User: What surface does this nanobody cover on its target, a MADF domain-containing protein from Cyphomyrmex costatus?

Target: MTKTVKSGGKQIENEYNEKLIAAVQERPPLYDCRLPLKSRNNLKKEALWKEVANIVQGDDDCDRVRKRWTQLRDSYVKARRKKRQYIPSGSAAAAADELKNTKFSFTWFNQLQFLDDVLQQVP

Starting nanobody: QVQLVESGGGLVQAGGSLRLSCAASGADSDLYRTTWFRQAPGKEREFVAAVDNTLGITTYLPSVKGRFTISRDNAKNTVYLQMSSLKPEDTAVYYCGGYKYPDSNDLEDVDYWGQGTQVTVSS

Here is the predicted structure of the unmutated complex.
């Protein structure tokens, strides 16, 4: 809240990203590779992306929402991998990892945790 | 590695105009967001304007909104800051900052900095 006056368009970006994450979360075929291939075909996924584009931006520009989703998912995967590498059981590098923890934060980390089940065994 | 090079600074009288350029080069120079900051003598570096390179959303410091315009030329991989109606309080070193990922919106999370360009507005 304290930075909204200084970052009006930044708040709009944050709201965009939050709406996008919520919209994708409600449409599992867009992210859940465990679903049957028939439910994840290109035609069905394109229809779902058009729904997402309409919800988030009020139009049919799927390329923009897909590109932003890829950026967010990749950032989450990167942040998640760094957190998994920090294991507090007897590590000799705990001090160095504490300095790196300030760089592991990712604004939408909590909102993207629904991806954990999909990402666990998929490299 | 991405290199950011600012240009276009100089001395201008109050009410005048300048256009700053931030040219990005190097491997993987497709940035998530490009941001202008400025730092006046004895003050902290402050946000001026940003453009989301995917969505085109722009953000401005309230005191420059309506006077400054940020834009991007994708073909040249260059972001511009058009400054008009300049005031002596706009005097500062202007820095271009680049964000590689949407990890944060804060100054401390800028991934790449330019060296800065001096803008001096005389009364």
């Amino acid at each position: 809240m304290t930075k909204t006056v200084k970052s009006g368009g930044k708040q709009i970006e944050n709201e965009y990203n939050e709406k996008l994450i919520a919209a994708v979360q409600e449409r599992p075929p867009l992210y859940d590779c465990r679903l049957p291939l028939k439910s994840r075909n290109n035609l069905k996924k394109e229809a779902l992306w058009k729904e997402v584009a309409n919800i988030v931006q009020g139009d049919d520009d799927c390329d923009r929402v897909r590109k932003r989703w890829t950026q967010l998912r990749d950032s989450y995967v990167k942040a998640r991998r760094k957190k998994r590498q920090y294991i507090p059981s007897g590590s000799a590098a705990a001090a160095a990892d504490e300095l790196k923890n300030t760089k592991f934060s990712f604004t939408w980390f909590n909102q993207l945790q629904f991806l954990d089940d999909v990402l666990q065994q998929v490299p | 590695q991405v290199q950011l090079v600012e240009s276009g600074g100089g001395l201008v009288q109050a009410g005048g105009s300048l256009r700053l350029s931030c040219a990005a080069s190097g491997a993987d120079s497709d940035l998530y967001r490009t941001t202008w900051f400025r730092q006046a003598p004895g003050k902290e570096r402050e946000f001026v304007a940003a453009v989301d390179n995917t969505l085109g959303i722009t953000t401005y410091l309230p005191s420059v909104k309506g006077r400054f315009t940020i834009s991007r030329d994708n073909a040249k991989n260059t972001v511009y800051l058009q400054m008009s109606s300049l005031k002596p309080e706009d005097t500062a070193v202007y820095y271009c900052g680049g964000y590689k990922y949407p990890d944060s919106n804060d100054l401390e999370d800028v991934d790449y900095w330019g060296q800065g360009t001096q803008v001096t507005v005389s009364s």

Advisor: It covers a mostly helical patch, where the target's charged Glu13, Arg64, Lys67, Arg68 and Lys78 lie among Ile12, Tyr16 and Gln71. Numbering runs sequentially along each chain, without an antibody scheme. All structures and binding effects here are computed rather than measured, so they may be mistaken.

User: What does swapping the binder's aspartate 52 to asparagine do?

Advisor: Asp52, in CDR2, forms a salt bridge with the target's Arg68 while sitting near the like-charged Glu13. The candidate ranks worse and has no reliable placement. Asparagine is similar in size but uncharged, so the missing bridge is a likely cause.

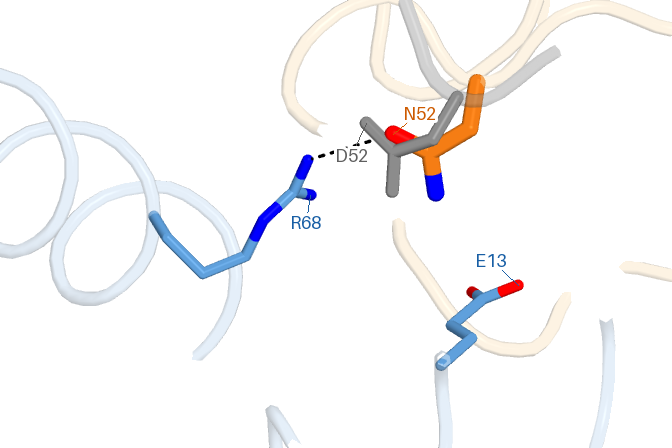
Aspartate 52 to asparagine near the target's Glu13 and Arg68, with the old side chain gray, the new one orange and target residues blue. Each close-up shows one of several predicted models, with close polar atoms joined by dashes; some don't hold up in repeat predictions, and the text doesn't count them.

User: And aspartate 103 to isoleucine, in CDR3?

Advisor: Asp103 only grazes the target's loop at Ser105, Phe106 and Thr107. The swap is predicted to be neutral. Isoleucine rests against Ser105, apparently exchanging one marginal contact for another.

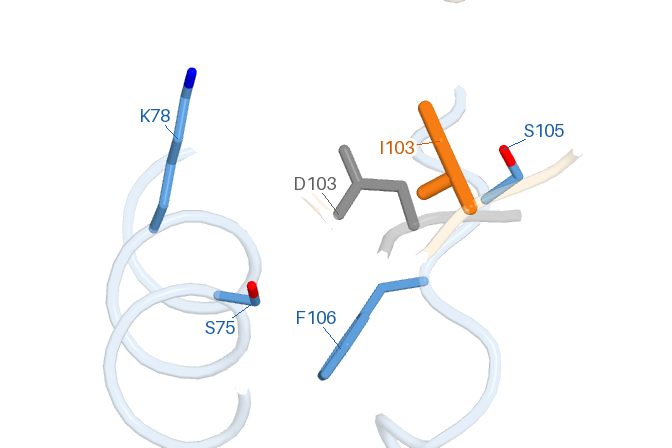
Aspartate 103 to isoleucine, with the target's Ser105 and Phe106.

User: What about aspartate 52 to serine with aspartate 106 to glycine?

Advisor: Asp52 pairs with the target's Arg68, while Asp106 in CDR3 makes no lasting contact. This candidate is predicted to bind worse, and its position is uncertain. Losing the salt bridge is a plausible reason, though the glycine could contribute.

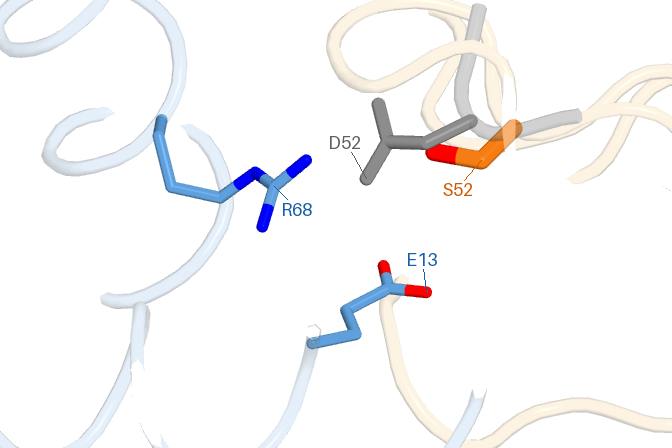
Aspartate 52 to serine, with the target's Glu13 and Arg68.

User: How does threonine 58 to lysine fare?

Advisor: Thr58, in CDR2, just brushes the target's Gly9. The ranking is essentially unchanged. Lysine brushes the same residue, and its charge seems to find no partner.

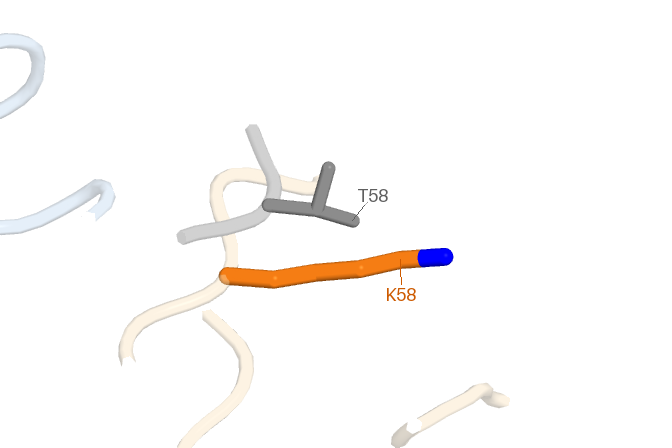
Threonine 58 to lysine, with no target residue near enough to draw.

User: Suppose we combine leucine 55 to glutamate with tyrosine 101 to asparagine?

Advisor: Leu55 in CDR2 lies against the target's Tyr16, Arg64 and Arg68, and Tyr101 in CDR3 against Lys78. The predicted effect is negative, with no dependable binding arrangement. Both swaps replace packing surface with polar groups, so either could be responsible.

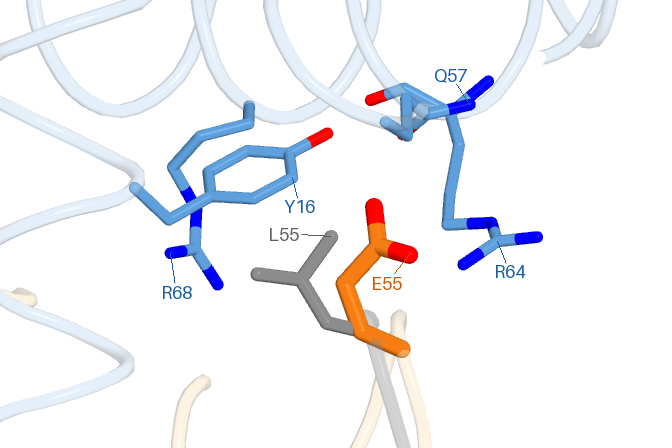
Leucine 55 to glutamate, laid onto the earlier design's pose, with the target's Tyr16, Arg64 and Arg68.

User: What about threonine 54 to valine plus serine 104 to aspartate?

Advisor: Thr54 in CDR2 touches the target's Lys67 and hydrogen-bonds to Gln71, while Ser104 in CDR3 has no consistent partner. The candidate ranks better and becomes the parent sequence. Val54 meets the target's Arg64 and Lys67, Asp104 hydrogen-bonds to its Thr107, and the binder's Leu55 loses touch with Arg64. Valine may suit the hydrocarbon stems of those basic side chains, but the gain could come from either swap.

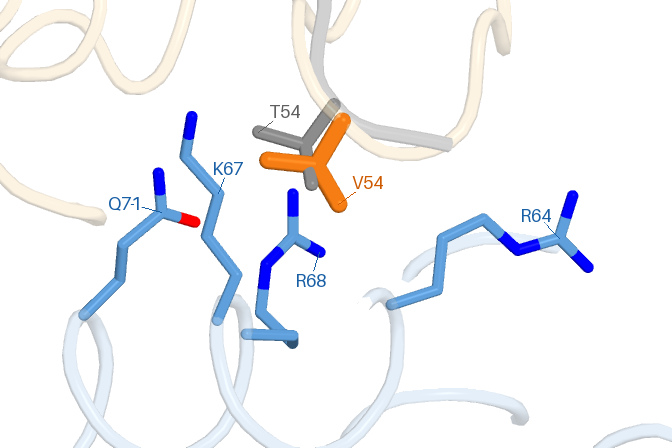
Threonine 54 to valine, with the target's Arg64, Lys67, Arg68 and Gln71.

User: And asparagine 105 to glutamate?

Advisor: The binder's Asn105, in CDR3, has no stable contact with the target. This swap is predicted to be beneficial and is carried forward. Glu105 forms a salt bridge with the target's Lys10, and the nanobody shifts. Its Asp103 now lies against the target's Phe106 and hydrogen-bonds to the backbone and side chain of Thr107. Its Arg33 gives up a bridge to Glu13 but also escapes the like-charged Lys10. The new charge pairing and the repositioning probably both help.

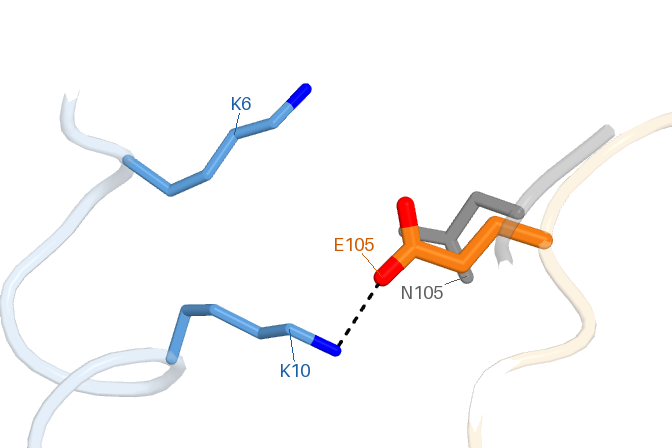
Asparagine 105 to glutamate, with the target's Lys6 and Lys10.

User: What happens with isoleucine 57 to leucine?

Advisor: Ile57 in CDR2 covers the target's Gly9, Ile12 and Glu13. The candidate ranks level with the parent sequence, which stays. Leucine keeps Ile12 and Glu13 but misses Gly9, suggesting that either aliphatic shape serves.

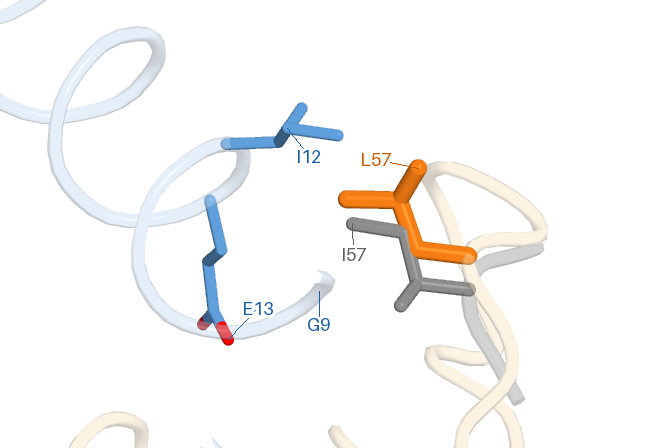
Isoleucine 57 to leucine, with the target's Gly9, Ile12 and Glu13.

User: How about tyrosine 32 to histidine with aspartate 104 to alanine?

Advisor: Tyr32 in CDR1 now hydrogen-bonds to the target's Glu13 and nestles against Glu13, Arg68 and Gln71. Asp104 bridges to the target's Lys78. The pair is predicted to bind far worse, and no convincing complex emerges. Histidine lacks tyrosine's reach and alanine has no charge, so either loss, or both, may matter.

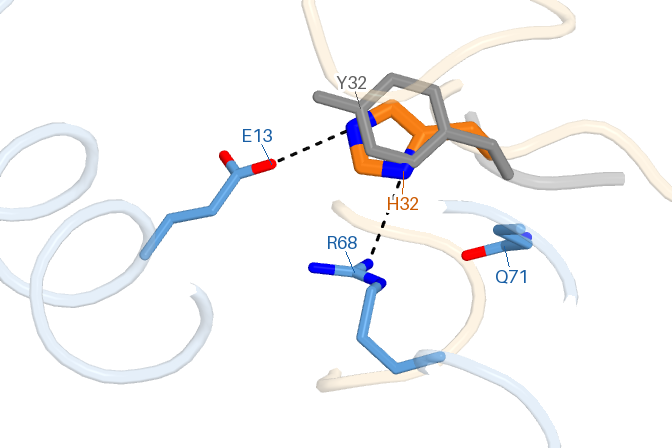
Tyrosine 32 to histidine, with the target's Glu13, Arg68 and Gln71.

User: And leucine 55 to arginine with aspartate 109 to glycine?

Advisor: Leu55 sits against the target's Glu13, Tyr16 and Arg68, whereas Asp109 in CDR3 has no regular contact. The predicted effect is strongly negative, leaving the placement unresolved. Arginine may bring too much length and positive charge beside Arg68, though glycine could also loosen CDR3.

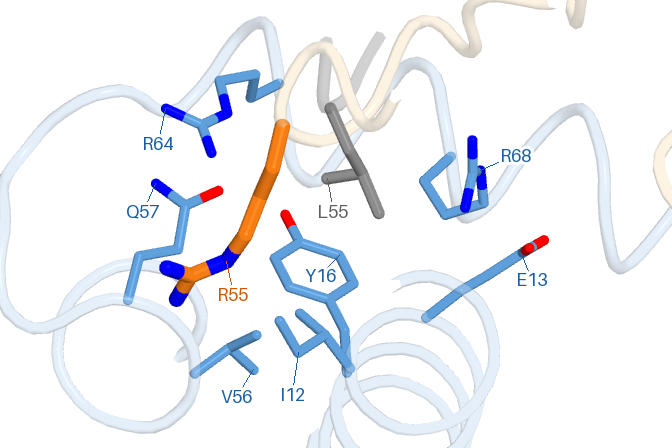
Leucine 55 to arginine, laid onto the earlier design's pose, with the target's Glu13, Tyr16, Arg64 and Arg68.

User: What about aspartate 52 to glycine together with leucine 55 to valine?

Advisor: Both touch the target's Arg68, Asp52 through its salt bridge and Leu55 through packing that extends to Glu13 and Tyr16. The candidate ranks far worse and cannot be placed with confidence. Removing the charge while shortening a nearby side chain plausibly undermines CDR2's hold, though their shares are unknown.

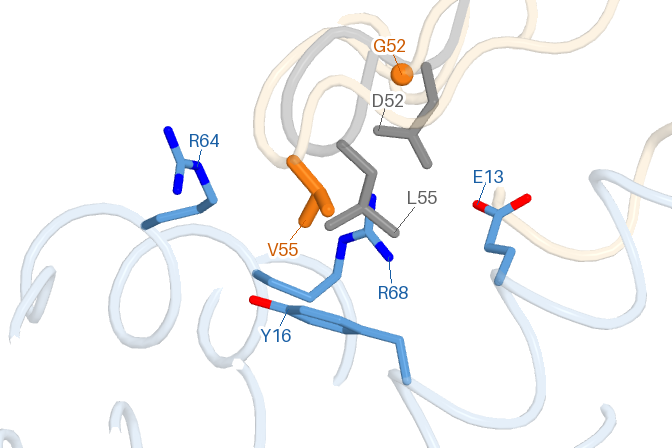
Leucine 55 to valine and aspartate 52 to glycine, with the target's Glu13, Tyr16 and Arg68.

User: What does aspartate 103 to glutamate do?

Advisor: Asp103 now lies against the target's Phe106, Thr107 and Trp108, with hydrogen bonds to Thr107. The swap is predicted to be strongly deleterious. Glu103 touches the target's Phe104 instead, and the nanobody moves. Its Pro102 leaves Gln71 and Leu72, its Asp104 loses Lys78, and its Arg33 approaches Lys10 again. Fresh contacts from Leu55 to the target's Arg64 and from Thr59 to its Ser7 do not appear to compensate. The longer side chain probably misfits the loop. Isoleucine was tolerated earlier, but that was before the hydrogen bonds formed.

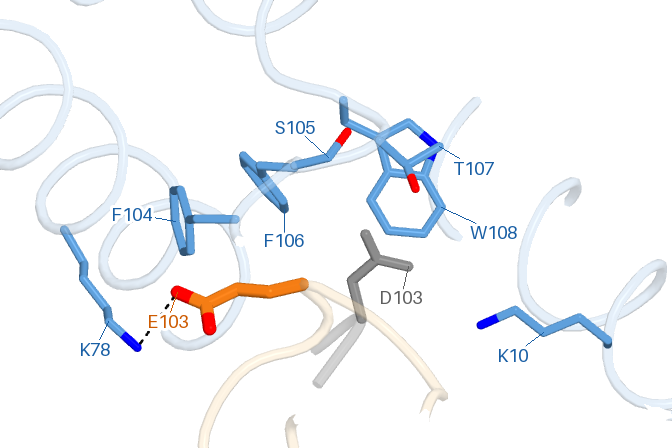
Aspartate 103 to glutamate, with the target's Phe104, Phe106, Thr107 and Trp108.

User: And proline 102 to isoleucine?

Advisor: Pro102 in CDR3 rests on the target's Gln71 and Leu72. This candidate is predicted to bind far better and takes over as the parent sequence. Ile102 keeps those contacts, reaches the target's Phe106 and Trp108, and hydrogen-bonds through its backbone to Ser75. The binder's Asp103 gives up packing against Thr107 and Trp108. Isoleucine likely fills a hydrophobic hollow between helix and loop, and it also has the backbone NH that proline lacks.

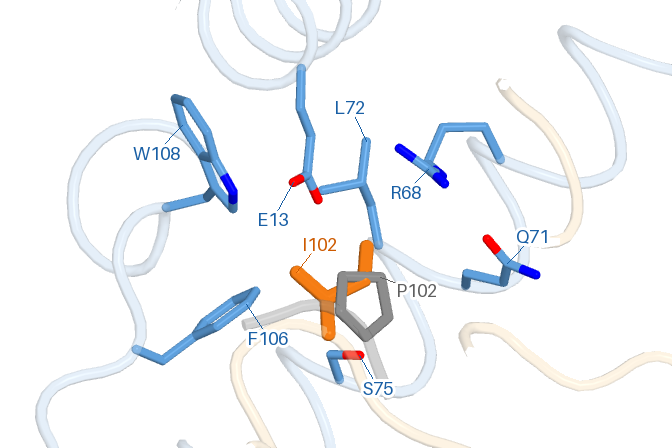
Proline 102 to isoleucine, with the target's Gln71, Leu72, Ser75, Phe106 and Trp108.

User: How does leucine 55 to phenylalanine fare?

Advisor: Leu55 still contacts the target's Glu13, Tyr16 and Arg68. The candidate ranks far worse. Phe55 touches Ile12, Glu13 and Tyr16 but not Arg68, while the binder's Ile57 loses Ile12 and its Glu105 loses the Lys10 bridge. The ring seems to displace its neighbor, so hydrophobicity alone is apparently not enough.

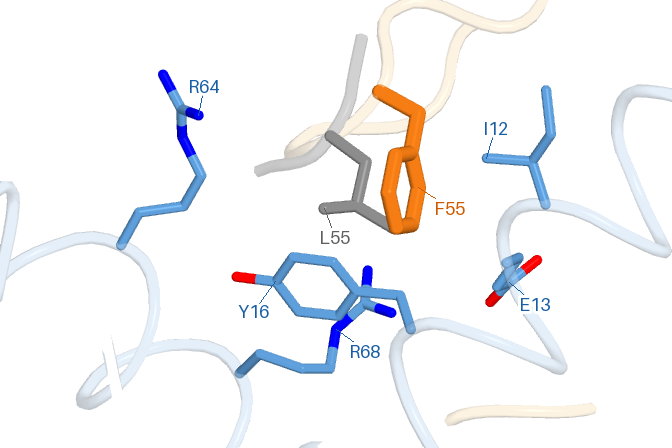
Leucine 55 to phenylalanine, with the target's Ile12, Glu13, Tyr16 and Arg68.

User: What about threonine 59 to alanine?

Advisor: Thr59 in CDR2 makes no persistent contact with the target. The predicted effect is neutral. Alanine makes none either, consistent with a position outside the interface.

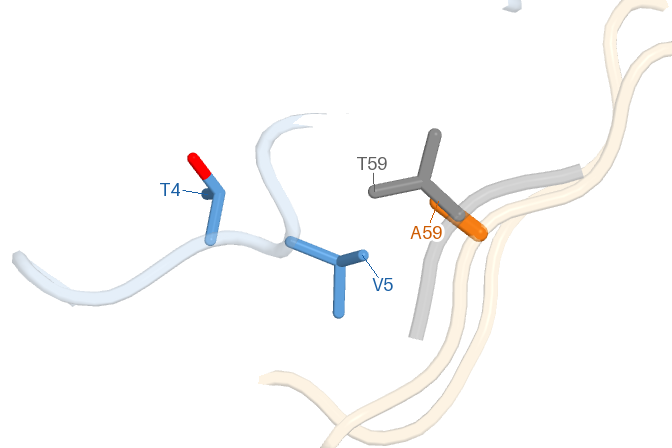
Threonine 59 to alanine, with the target's Thr4 and Val5.

User: And valine 54 to aspartate with isoleucine 102 to tyrosine?

Advisor: Val54 leans on the target's Arg64 and Arg68, and Ile102 occupies the hollow by Leu72, Phe106 and Trp108. Together the swaps are predicted to be strongly deleterious, with no trustworthy placement. Tyrosine may be too bulky, or aspartate may pack poorly despite the nearby positive charges. This candidate cannot separate the two.

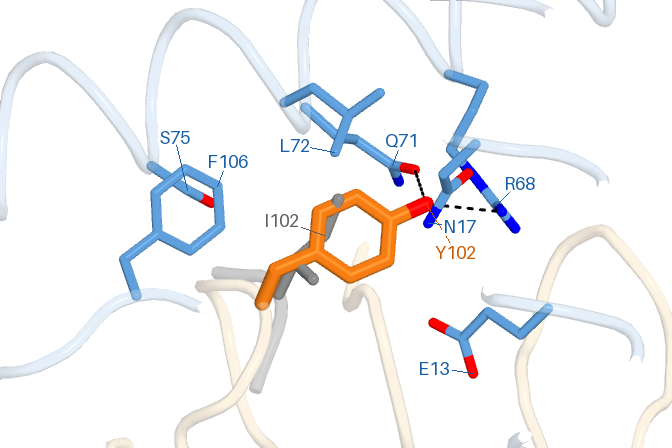
Isoleucine 102 to tyrosine, with the target's Gln71, Leu72, Ser75 and Phe106.

User: What happens with leucine 31 to phenylalanine plus aspartate 52 to glutamate?

Advisor: Leu31 in CDR1 skims the target's Gln71, and Asp52 bridges to Arg68 near Glu13. The candidate ranks about the same, so neither swap is kept. Phe31 still skims Gln71, and Glu52 preserves the bridge and the proximity to Glu13. The binder's Tyr32 and Leu55 stop packing against Arg68, and its Ile57 leaves Ile12. Retaining the charge may be what makes this tolerable.

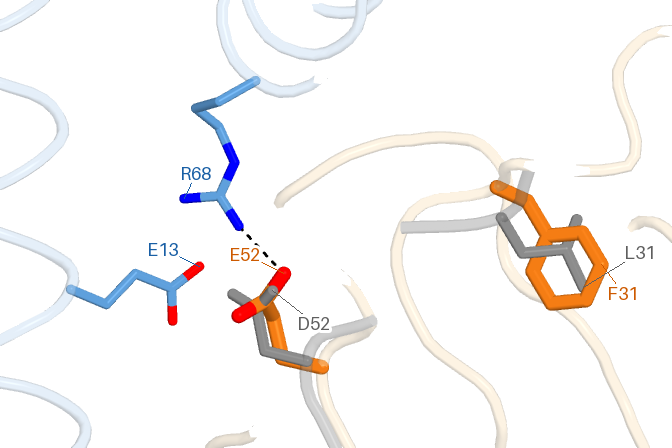
Aspartate 52 to glutamate and leucine 31 to phenylalanine, with the target's Glu13 and Arg68.

User: And aspartate 52 to serine by itself?

Advisor: Asp52 has the target's Arg68 as its partner and Glu13 as a like-charged neighbor. The swap is predicted to bind worse. Ser52 hydrogen-bonds to Glu13, but the salt bridge goes, as do the binder's Tyr32 hydrogen bond to Glu13 and Leu55 contact with Arg68. As with asparagine, pairing with Arg68 seems to be worth more than relieving the repulsion.

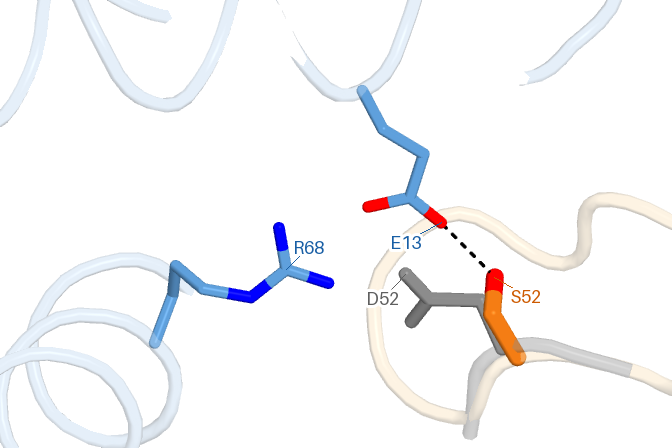
Aspartate 52 to serine, with the target's Glu13 and Arg68.

User: Which design is best overall?

Advisor: It carries threonine 54 to valine, serine 104 to aspartate, asparagine 105 to glutamate and proline 102 to isoleucine. It ranks far better than the start, and its predicted interface is confident.

Final nanobody: QVQLVESGGGLVQAGGSLRLSCAASGADSDLYRTTWFRQAPGKEREFVAAVDNVLGITTYLPSVKGRFTISRDNAKNTVYLQMSSLKPEDTAVYYCGGYKYIDDEDLEDVDYWGQGTQVTVSS

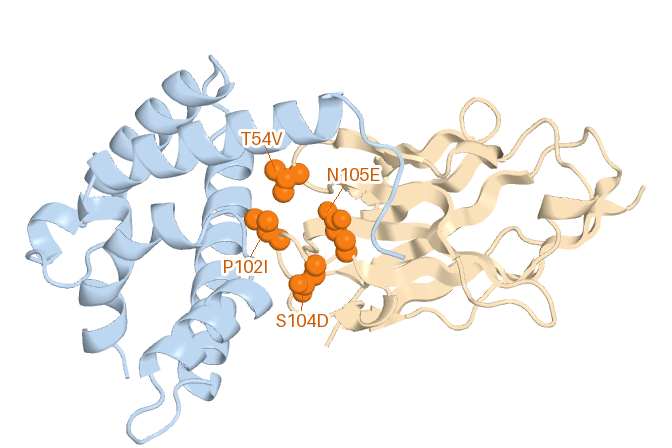
The whole final complex, with the target pale blue, the binder pale orange and side chains that differ from the start as orange spheres.

User: So what does this target want from a binder?

Advisor: The predictions favor well-fitted aliphatic side chains with acids placed around them. The clearest single gain is isoleucine at binder position 102, against the target's Leu72, Phe106 and Trp108. In CDR2, they favor an acid at 52 for the target's Arg68, leucine at 55 against Tyr16, and isoleucine or leucine at 57 over Ile12.

In CDR3, they favor the short Asp103 for hydrogen bonding to the target's Thr107, and Glu105 for Lys10, which Asp103 also pairs with in the final model. The binder's Val54 against Arg64 and Arg68, Asp104 paired with Lys78, Tyr32 by Glu13, and Tyr101 along Asp74, Ser75 and Lys78 complete the interface, although none was changed alone.

The predictions argue against removing the charge at binder position 52, putting phenylalanine at 55, or lengthening Asp103 once it engages the loop. Charged residues at 54 or 55, valine at 55 and tyrosine at 102 are also suspect, but only from paired swaps. The changes tried at peripheral positions 58 and 59 make little predicted difference.